# Reading a minibinder's interface with gamma-glutamylcyclotransferase

A lysine on a loop of gamma-glutamylcyclotransferase from Decapoda offers a binder both a positive charge to pair with and a long hydrocarbon stem to lean on. Our 68-residue minibinder starts with its first helix against this lysine, its third helix on a neighbouring patch, and its tail reaching further across the site.

The target sequence: MASCNCFLYFAYGSNLLTERIHINNPSAKMVDIGKLKDYRLDFNYFSQRWQGAAATIVEDPGNHLYGVLWEIANEDMKHLDKQEGVDHGVYKAIEVDVEASDGKMVKARSYQLIRPLEKDRRPSFVYLDVILRGAKENGLPKDYIDFLEGIEHNGYKGKVEVNLNINKQNAD

The starting binder: QKSKEEQQDYLQDMLAISRKNDLNYDELVVFVKEKYGIELKAEDFGMTEEELRDIFDFQFATKHLDPI

This is the structural model for those sequences.
């Protein structure tokens, strides 16, 4: 039964990784990669679960970032909002115009940090690794993957309280 | 009276103490007074007590979130 009462979600953080998004959003289906113009990727809000700054997007004319467009059932919107702390004022839901791989513009739900209070804006190594794995798995552009690899992390490589089979130490 | 930069640094220090010791606002007030002799005053952060409480209780309430 292909009747879809669904919305598009533009992910740019740990939800780039299919294994990760399926923990809380098992209905998520990968639709395409996407480009979000006039924003930049940034990090703030210390996540105690990830042991470092969590991802956000910031209006930045002339800049851009890439992400994944997921199709999610409308009935699961409240679960995604809850994960993102909307009720607590952590992230706010926004609508963004995303350029799909064929150049078509689509509207998607995304999330933006409300209160960027932290001075240390470095993600943990583990968190950045999840982002990188998702980017590679879903075929984000090579130069964007190179950009992600250049992000300074805080060196935390320990366990995280996230149910993923990717908590591996880097020997470097 | 602290500058805006000093207020932000002080806030970051207290946020870190709160996280490390798993404290909400009321617990943080007691903790820093007992351990460091610090009387936590909202004006030292350039805000009201309600605003300051909101920041720390926000961090405490969201400590288990698995965001983004």
């Amino acid at each position: 039964m292909a009747s879809c009462n669904c919305f598009l979600y533009f992910a740019y953080g740990s939800n780039l990784l299919t294994e990760r998004i399926h923990i809380n959003n098992p209905s998520a289906k990968m639709v395409d990669i996407g480009k979000l113009k006039d924003y930049r990727l940034d990090f703030n809000y210390f996540s105690q679960r990830w042991q470092g700054a969590a991802a956000t997007i910031v209006e930045d004319p002339g800049n851009h970032l890439y992400g994944v467009l997921w199709e999610i059932a409308n009935e699961d919107m409240k679960h995604l909002d809850k994960q993102e702390g909307v009720d607590h004022g952590v992230y706010k839901a926004i609508e963004v115009d995303v350029e799909a791989s064929d150049g078509k513009m689509v509207k998607a739900r995304s999330y933006q940090l409300i209160r960027p209070l932290e001075k240390d804006r470095r993600p943990s190594f583990v968190y950045l690794d999840v982002i990188l794995r998702g980017a590679k798995e879903n075929g984000l552009p090579k130069d964007y993957i190179d950009f992600l690899e250049g992000i300074e992390h805080n060196g935390y490589k320990g366990k995280v309280e996230v149910n993923l089979n990717i908590n591996k130490q880097n020997a470097d | 009276q602290k500058s805006k930069e000093e207020q932000q640094d002080y806030l970051q220090d207290m946020l870190a103490i709160s996280r490390k010791n798993d404290l909400n606002y009321d617990e943080l007030v007691v903790f820093v007074k007992e351990k460091y002799g610090i009387e936590l005053k909202a004006e030292d952060f350039g805000m009201t007590e309600e605003e300051l409480r909101d920041i720390f209780d926000f961090q405490f309430a969201t400590k288990h979130l698995d965001p983004i």

All structures and outcomes here come from computation, and none from measurement. Each round makes a substitution in the running best and is judged against it, and only improvements are carried forward.

## L65E

What happens to predicted affinity with L65E? It falls sharply. In the binder's tail, L65 rests against target G85 and V90, whereas the glutamate variant cannot be placed with confidence. A charge probably suits this nonpolar surface poorly.

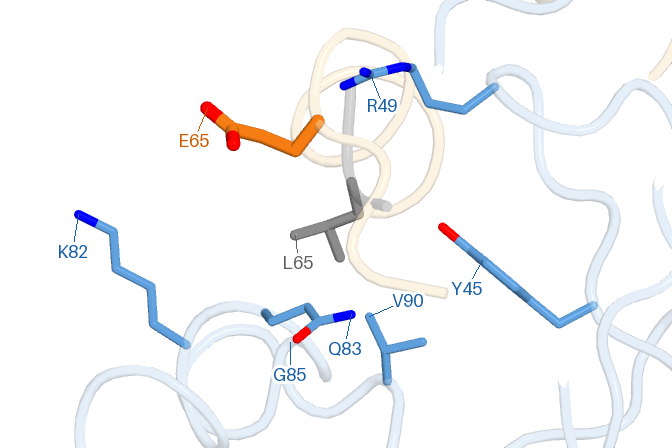
L65E laid onto the earlier pose near target G85 and V90, with the old side chain gray, the new one orange and target residues blue. Here and below, any dashes link polar atoms that lie close in one sampled model; the text follows the consensus of the predictions, so the two can differ.

## F58D

How does F58D change modelled binding? It erodes it severely. From the binder's third helix, F58 nestles against target Y45, G89, V90 and R115. With aspartate no reliable complex emerges, suggesting that a possible charge pair with R115 cannot replace the ring's broad packing surface.

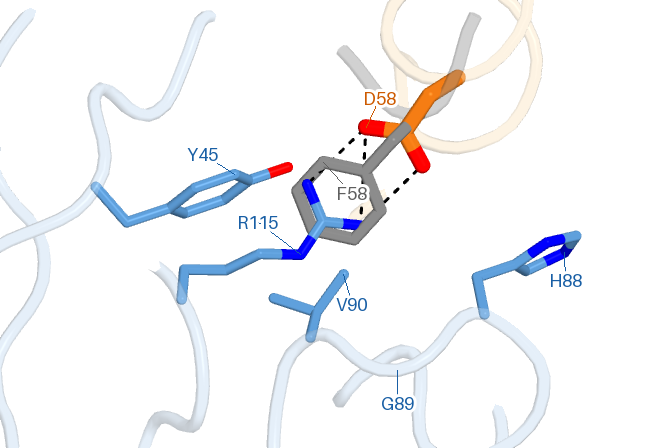
F58D beside target Y45, G89, V90 and R115.

## Q8Y

Does Q8Y improve or worsen predicted binding? It improves it, and Y8 enters the running best. Binder Q8 hydrogen-bonds to the backbone of target L117 and leans on K119. Tyrosine keeps these contacts, packs against L117 and adds bonds to the backbone of E118 and K119, plausibly through its longer reach. Elsewhere, the backbone of binder P67 gains a bond to target R20.

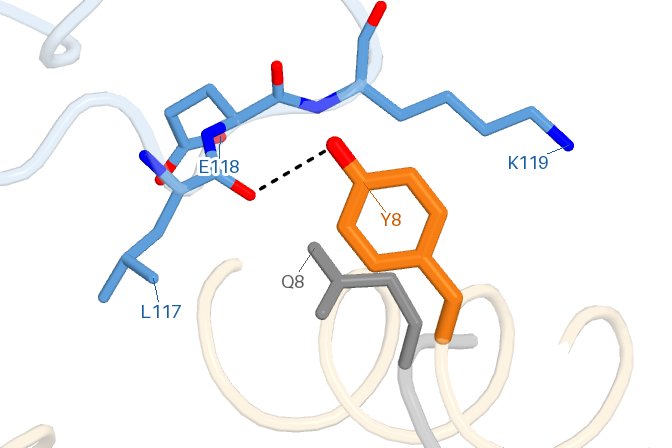
Q8Y beside target L117, E118 and K119.

## K63T

Where does K63T take predicted affinity? Far down. Binder K63 only grazes target Q48, yet threonine leaves the binding arrangement uncertain. So faint a contact does not explain the loss.

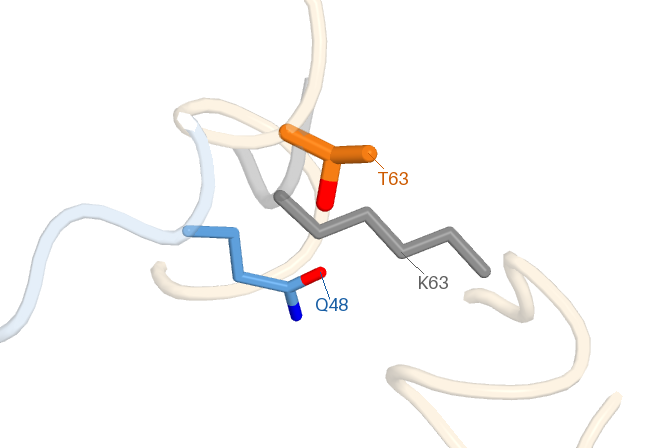
K63T near target Q48.

## R19N

What does R19N do to computed binding? It weakens it greatly. On the binder's first helix, R19 lies against target F46 and Q48 and forms a salt bridge with E118. The variant has no dependable placement, probably because asparagine lacks both the length and the charge for these jobs.

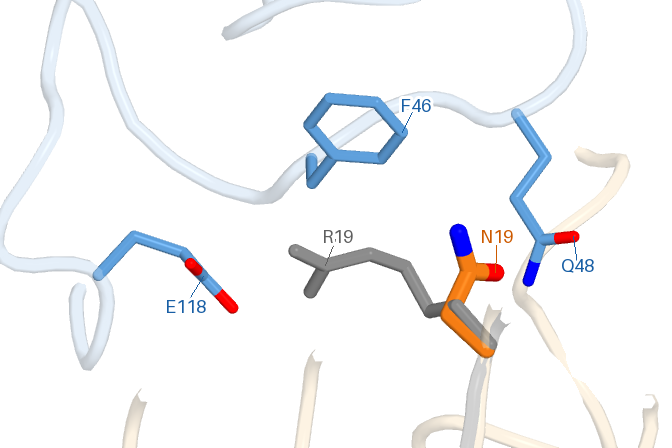
R19N laid onto the earlier pose, with target F46, Q48 and E118.

## K63S

Is predicted binding better or worse with K63S? Much worse. Serine actually sits more closely against target Q48 than lysine does. However, binder Y8 loses its bonds to the backbone of target E118 and K119, and binder L65 parts from target E84. The tail substitution may shift how the whole binder sits.

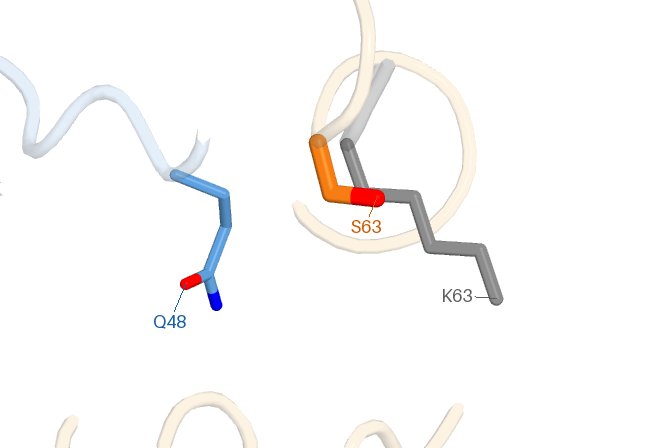
K63S near target Q48.

## I68N

How does predicted affinity respond to I68N? It rises, so N68 is kept. The binder's last residue, I68, packs against target Y12, A55, E84 and Y91, while its backbone bonds to S14, E84 and Y127. Asparagine retains those bonds and the packing against both tyrosines, and adds hydrogen bonds to target Y12 and the A55 backbone.

An amide seems to satisfy polar groups that isoleucine cannot. The tail's other contacts also change: binder P67 gains packing against target Y45 and E84, while binder L65 loosens from target E84, G85 and V90.

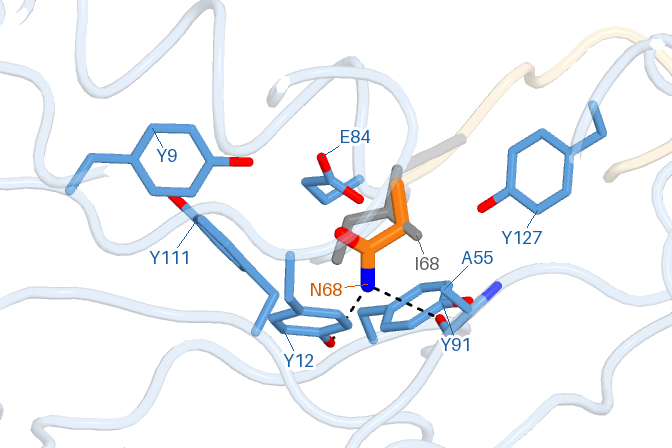
I68N among target Y12, A55, E84, Y91 and Y127.

## Q12Y

How does Q12Y alter modelled binding? It erodes it badly. Binder Q12, on the first helix, bonds to the backbone of target L117 and K119, whereas tyrosine merely brushes E118, K119 and D120. The salt bridge from binder R19 to target E118 also disappears. The ring probably fits poorly where the slimmer amide reaches the backbone.

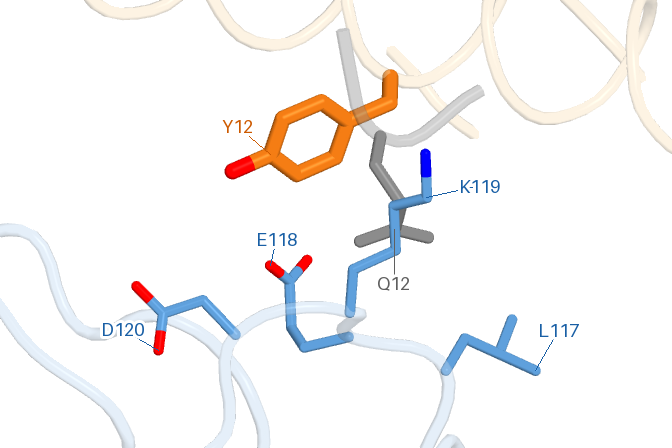
Q12Y beside target L117, E118, K119 and D120.

## Y8T

Does Y8T help or hurt predicted binding? It hurts. Binder Y8 bonds along the target backbone from L117 to K119, but threonine hardly reaches K119. It too carries a hydroxyl, so the distance that group extends from the helix seems to matter.

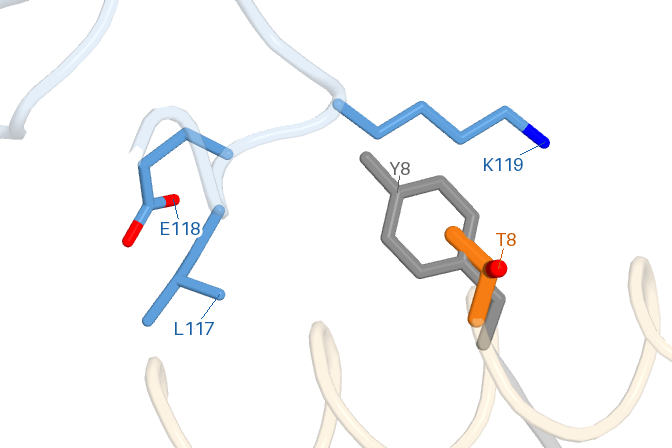
Y8T beside target L117, E118 and K119.

## D9Q

What change in predicted affinity follows D9Q? A steep fall. Binder D9 forms a salt bridge with target K119, which neutral glutamine only skims. Binder Q12 also loses its bond to that lysine's backbone. New contacts in the tail apparently cannot make up for the missing charge pair.

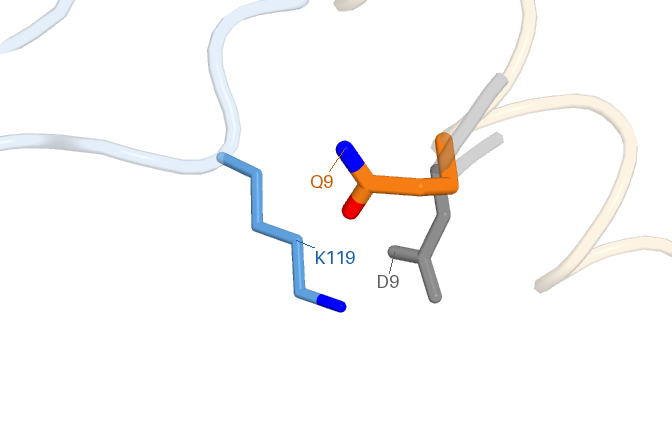
D9Q beside target K119.

## L65K

What effect does L65K have on computed binding? It weakens it drastically. By now binder L65 makes only glancing contacts, including with target Y45, G85 and V90, yet lysine yields no trustworthy complex. Since glutamate also fares badly here, the position seems to dislike charge of either sign.

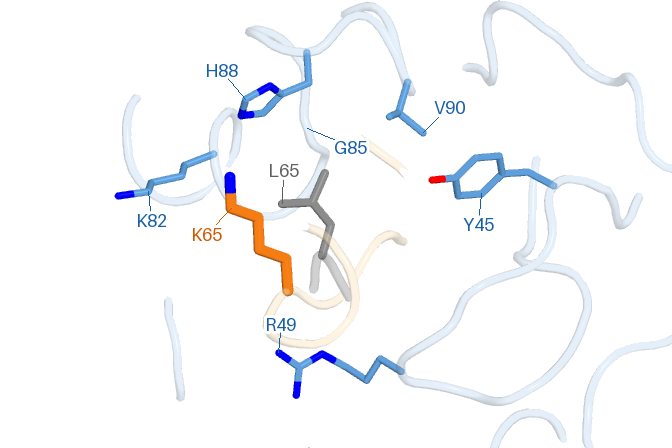
L65K among target Y45, R49, K82, G85, H88 and V90.

## Q59H

Does Q59H improve or worsen modelled binding? It worsens it greatly. Binder Q59, on the third helix, scarcely meets target Q48 and E118, while histidine packs against Y45 and hydrogen-bonds to E118. These added contacts leave the loss unexplained, a reminder that a busier interface need not be a better one.

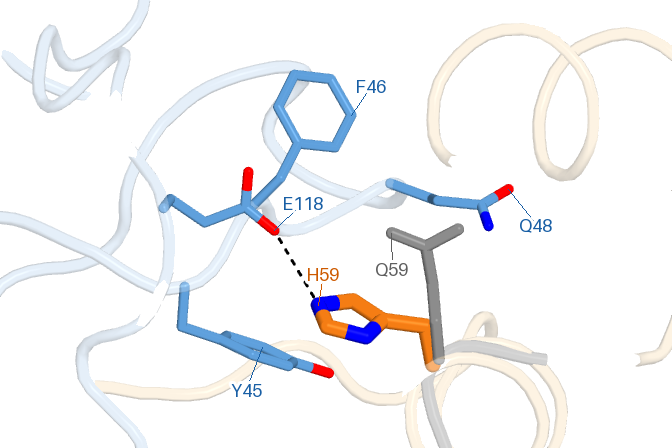
Q59H near target Y45, F46, Q48 and E118.

## D66I

Which way does predicted affinity move with D66I? Up, and I66 joins the running best. Binder D66 forms a salt bridge with target R20 and lies against R49 and V162. Isoleucine gives up the bridge but keeps that packing and a backbone bond to R20, adding contact with target W50 and a backbone bond to Q83.

Binder L65 also settles against target Y45, E84 and G85, though binder K63 and P67 shed some packing. Nonpolar fit appears to be worth more here than the charge pair.

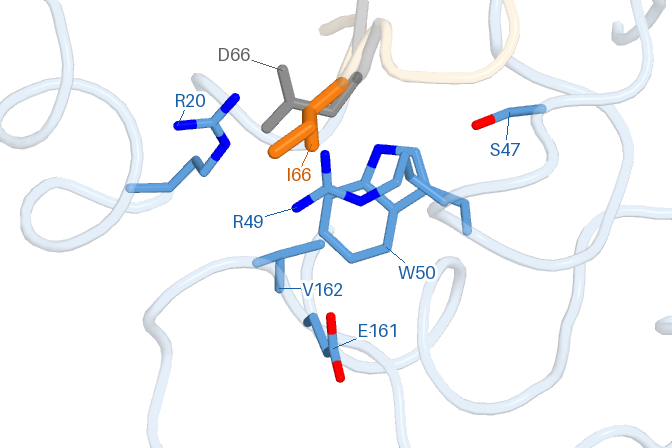
D66I among target R20, R49, W50 and V162.

## I66V

How does I66V affect predicted binding? It leaves it about as it is, so I66 stays. Valine touches the same target residues, R49, W50 and V162, and keeps the backbone bonds to R20 and Q83. Isoleucine's extra carbon seems to contribute little.

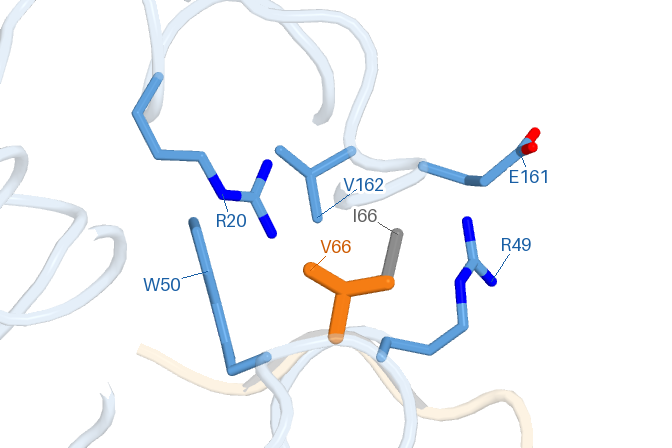
I66V among target R20, R49, W50 and V162.

## P67N

Is computed binding stronger or weaker with P67N? Far weaker. Binder P67 fits against target S47, W50, A54 and Y91. Asparagine bonds to S47 and touches Y45 and Y91, but loses the W50 and A54 packing and a backbone bond to target S14. Binder L65 also loses much of its packing, so proline's rigid ring may help shape the tail.

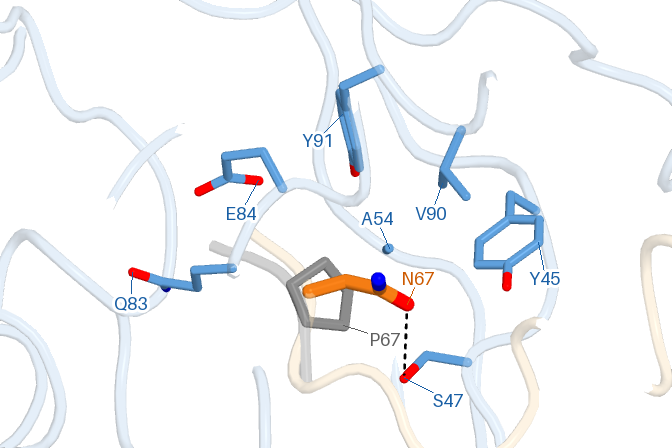
P67N near target Y45, S47, A54 and Y91.

## D22N

What becomes of predicted affinity with D22N? It holds about steady, and D22 remains. Neither residue makes lasting contact with the target from this binder loop, which probably explains the indifference.

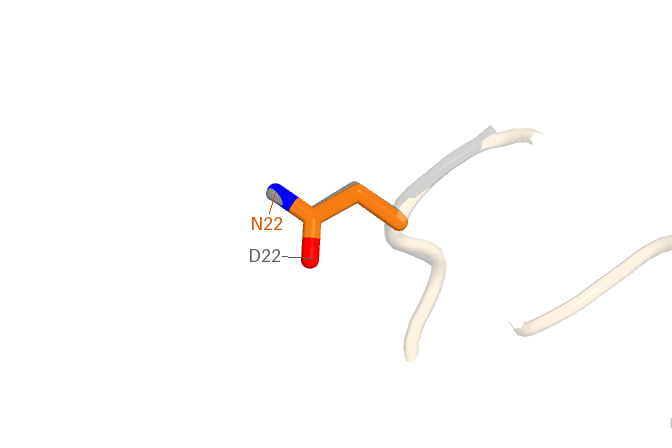
D22N, with no target residue close enough to be drawn.

## K63E

How does K63E change modelled binding? It erodes it heavily. Binder K63 only brushes target Q48 and R49, and the glutamate variant finds no convincing placement. Threonine, serine and glutamate all cost dearly, so lysine's length or charge may matter in a way the direct contacts do not reveal.

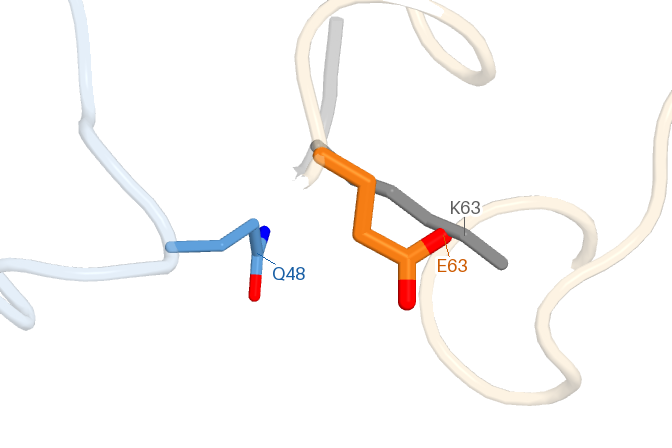
K63E near target Q48.

## Y8E

Does Y8E improve or worsen predicted binding? It worsens it. Despite its opposite charge, glutamate only grazes target K119. Tyrosine's bonds to the target backbone vanish, as does the bond from binder Q12 to the K119 backbone. As with threonine, the likely shortfall is the absence of a long, rigid side chain tipped with a hydrogen-bond donor.

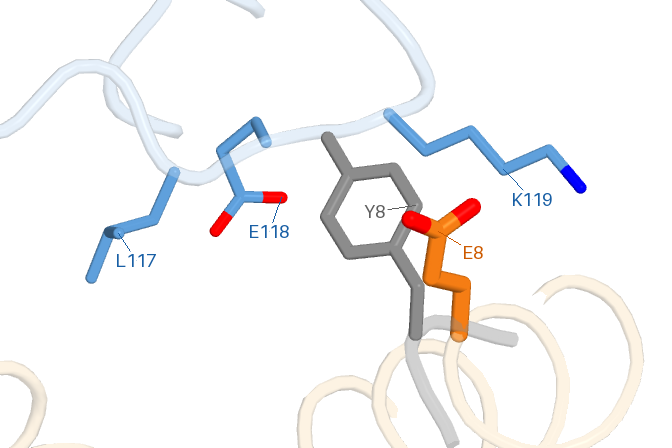
Y8E beside target L117, E118 and K119.

## F58Y

What does F58Y do to predicted affinity? It raises it, and Y58 is kept. Binder F58 packs against target Y45, G89, V90 and R115, and tyrosine trades the G89 contact for L117. Unlike aspartate, it preserves the ring and may simply fit the patch better. No new hydrogen bond appears to account for the gain.

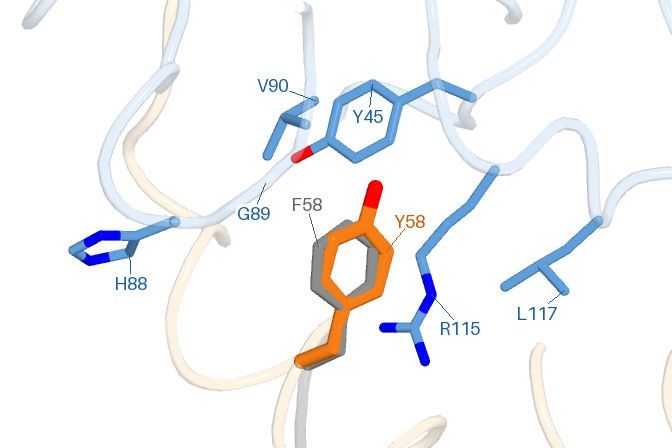
F58Y among target Y45, G89, V90, R115 and L117.

## What this target wants from a binder

The overall best design carries Q8Y/F58Y/D66I/I68N. Its interface is modelled with confidence, and its predicted binding is far better than that of the starting binder.

Its sequence: QKSKEEQYDYLQDMLAISRKNDLNYDELVVFVKEKYGIELKAEDFGMTEEELRDIFDYQFATKHLIPN

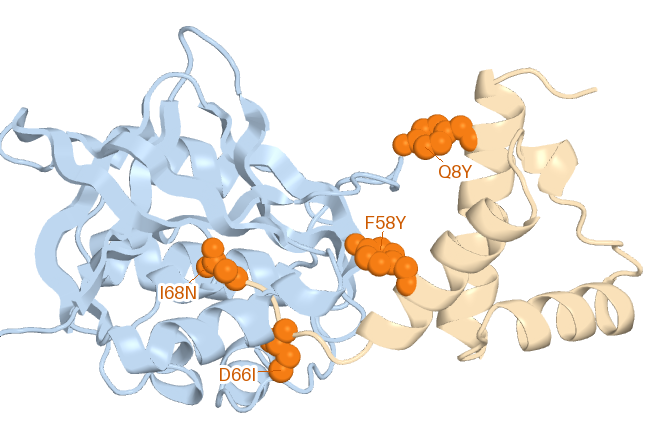
The whole final complex, with the target pale blue, the binder pale orange and the side chains that differ from the start as orange spheres.

Along the target loop from L117 to K119, the predictions favor tyrosine at binder position 8 and glutamine at 12 to bond with the backbone. They also favor pairing binder D9 with target K119 and binder R19 with target E118. Over target Y45, V90 and R115, they prefer an aromatic ring at binder position 58, with tyrosine the best of those tried. Binder D54, I55, T62 and H64 also make contacts, but are untested.

In the binder's tail, the predictions favor lysine at 63, leucine at 65, a branched nonpolar residue such as isoleucine or valine at 66, proline at 67 and asparagine at 68. In the final model that asparagine bonds to the backbone of target G13, S14 and N15, so its exact partners vary between designs.

The predictions argue against charge at binder position 65, aspartate at 58, threonine or glutamate at 8, tyrosine at 12 and histidine at 59. They likewise discourage neutralizing binder D9 or R19 and replacing binder K63 or P67.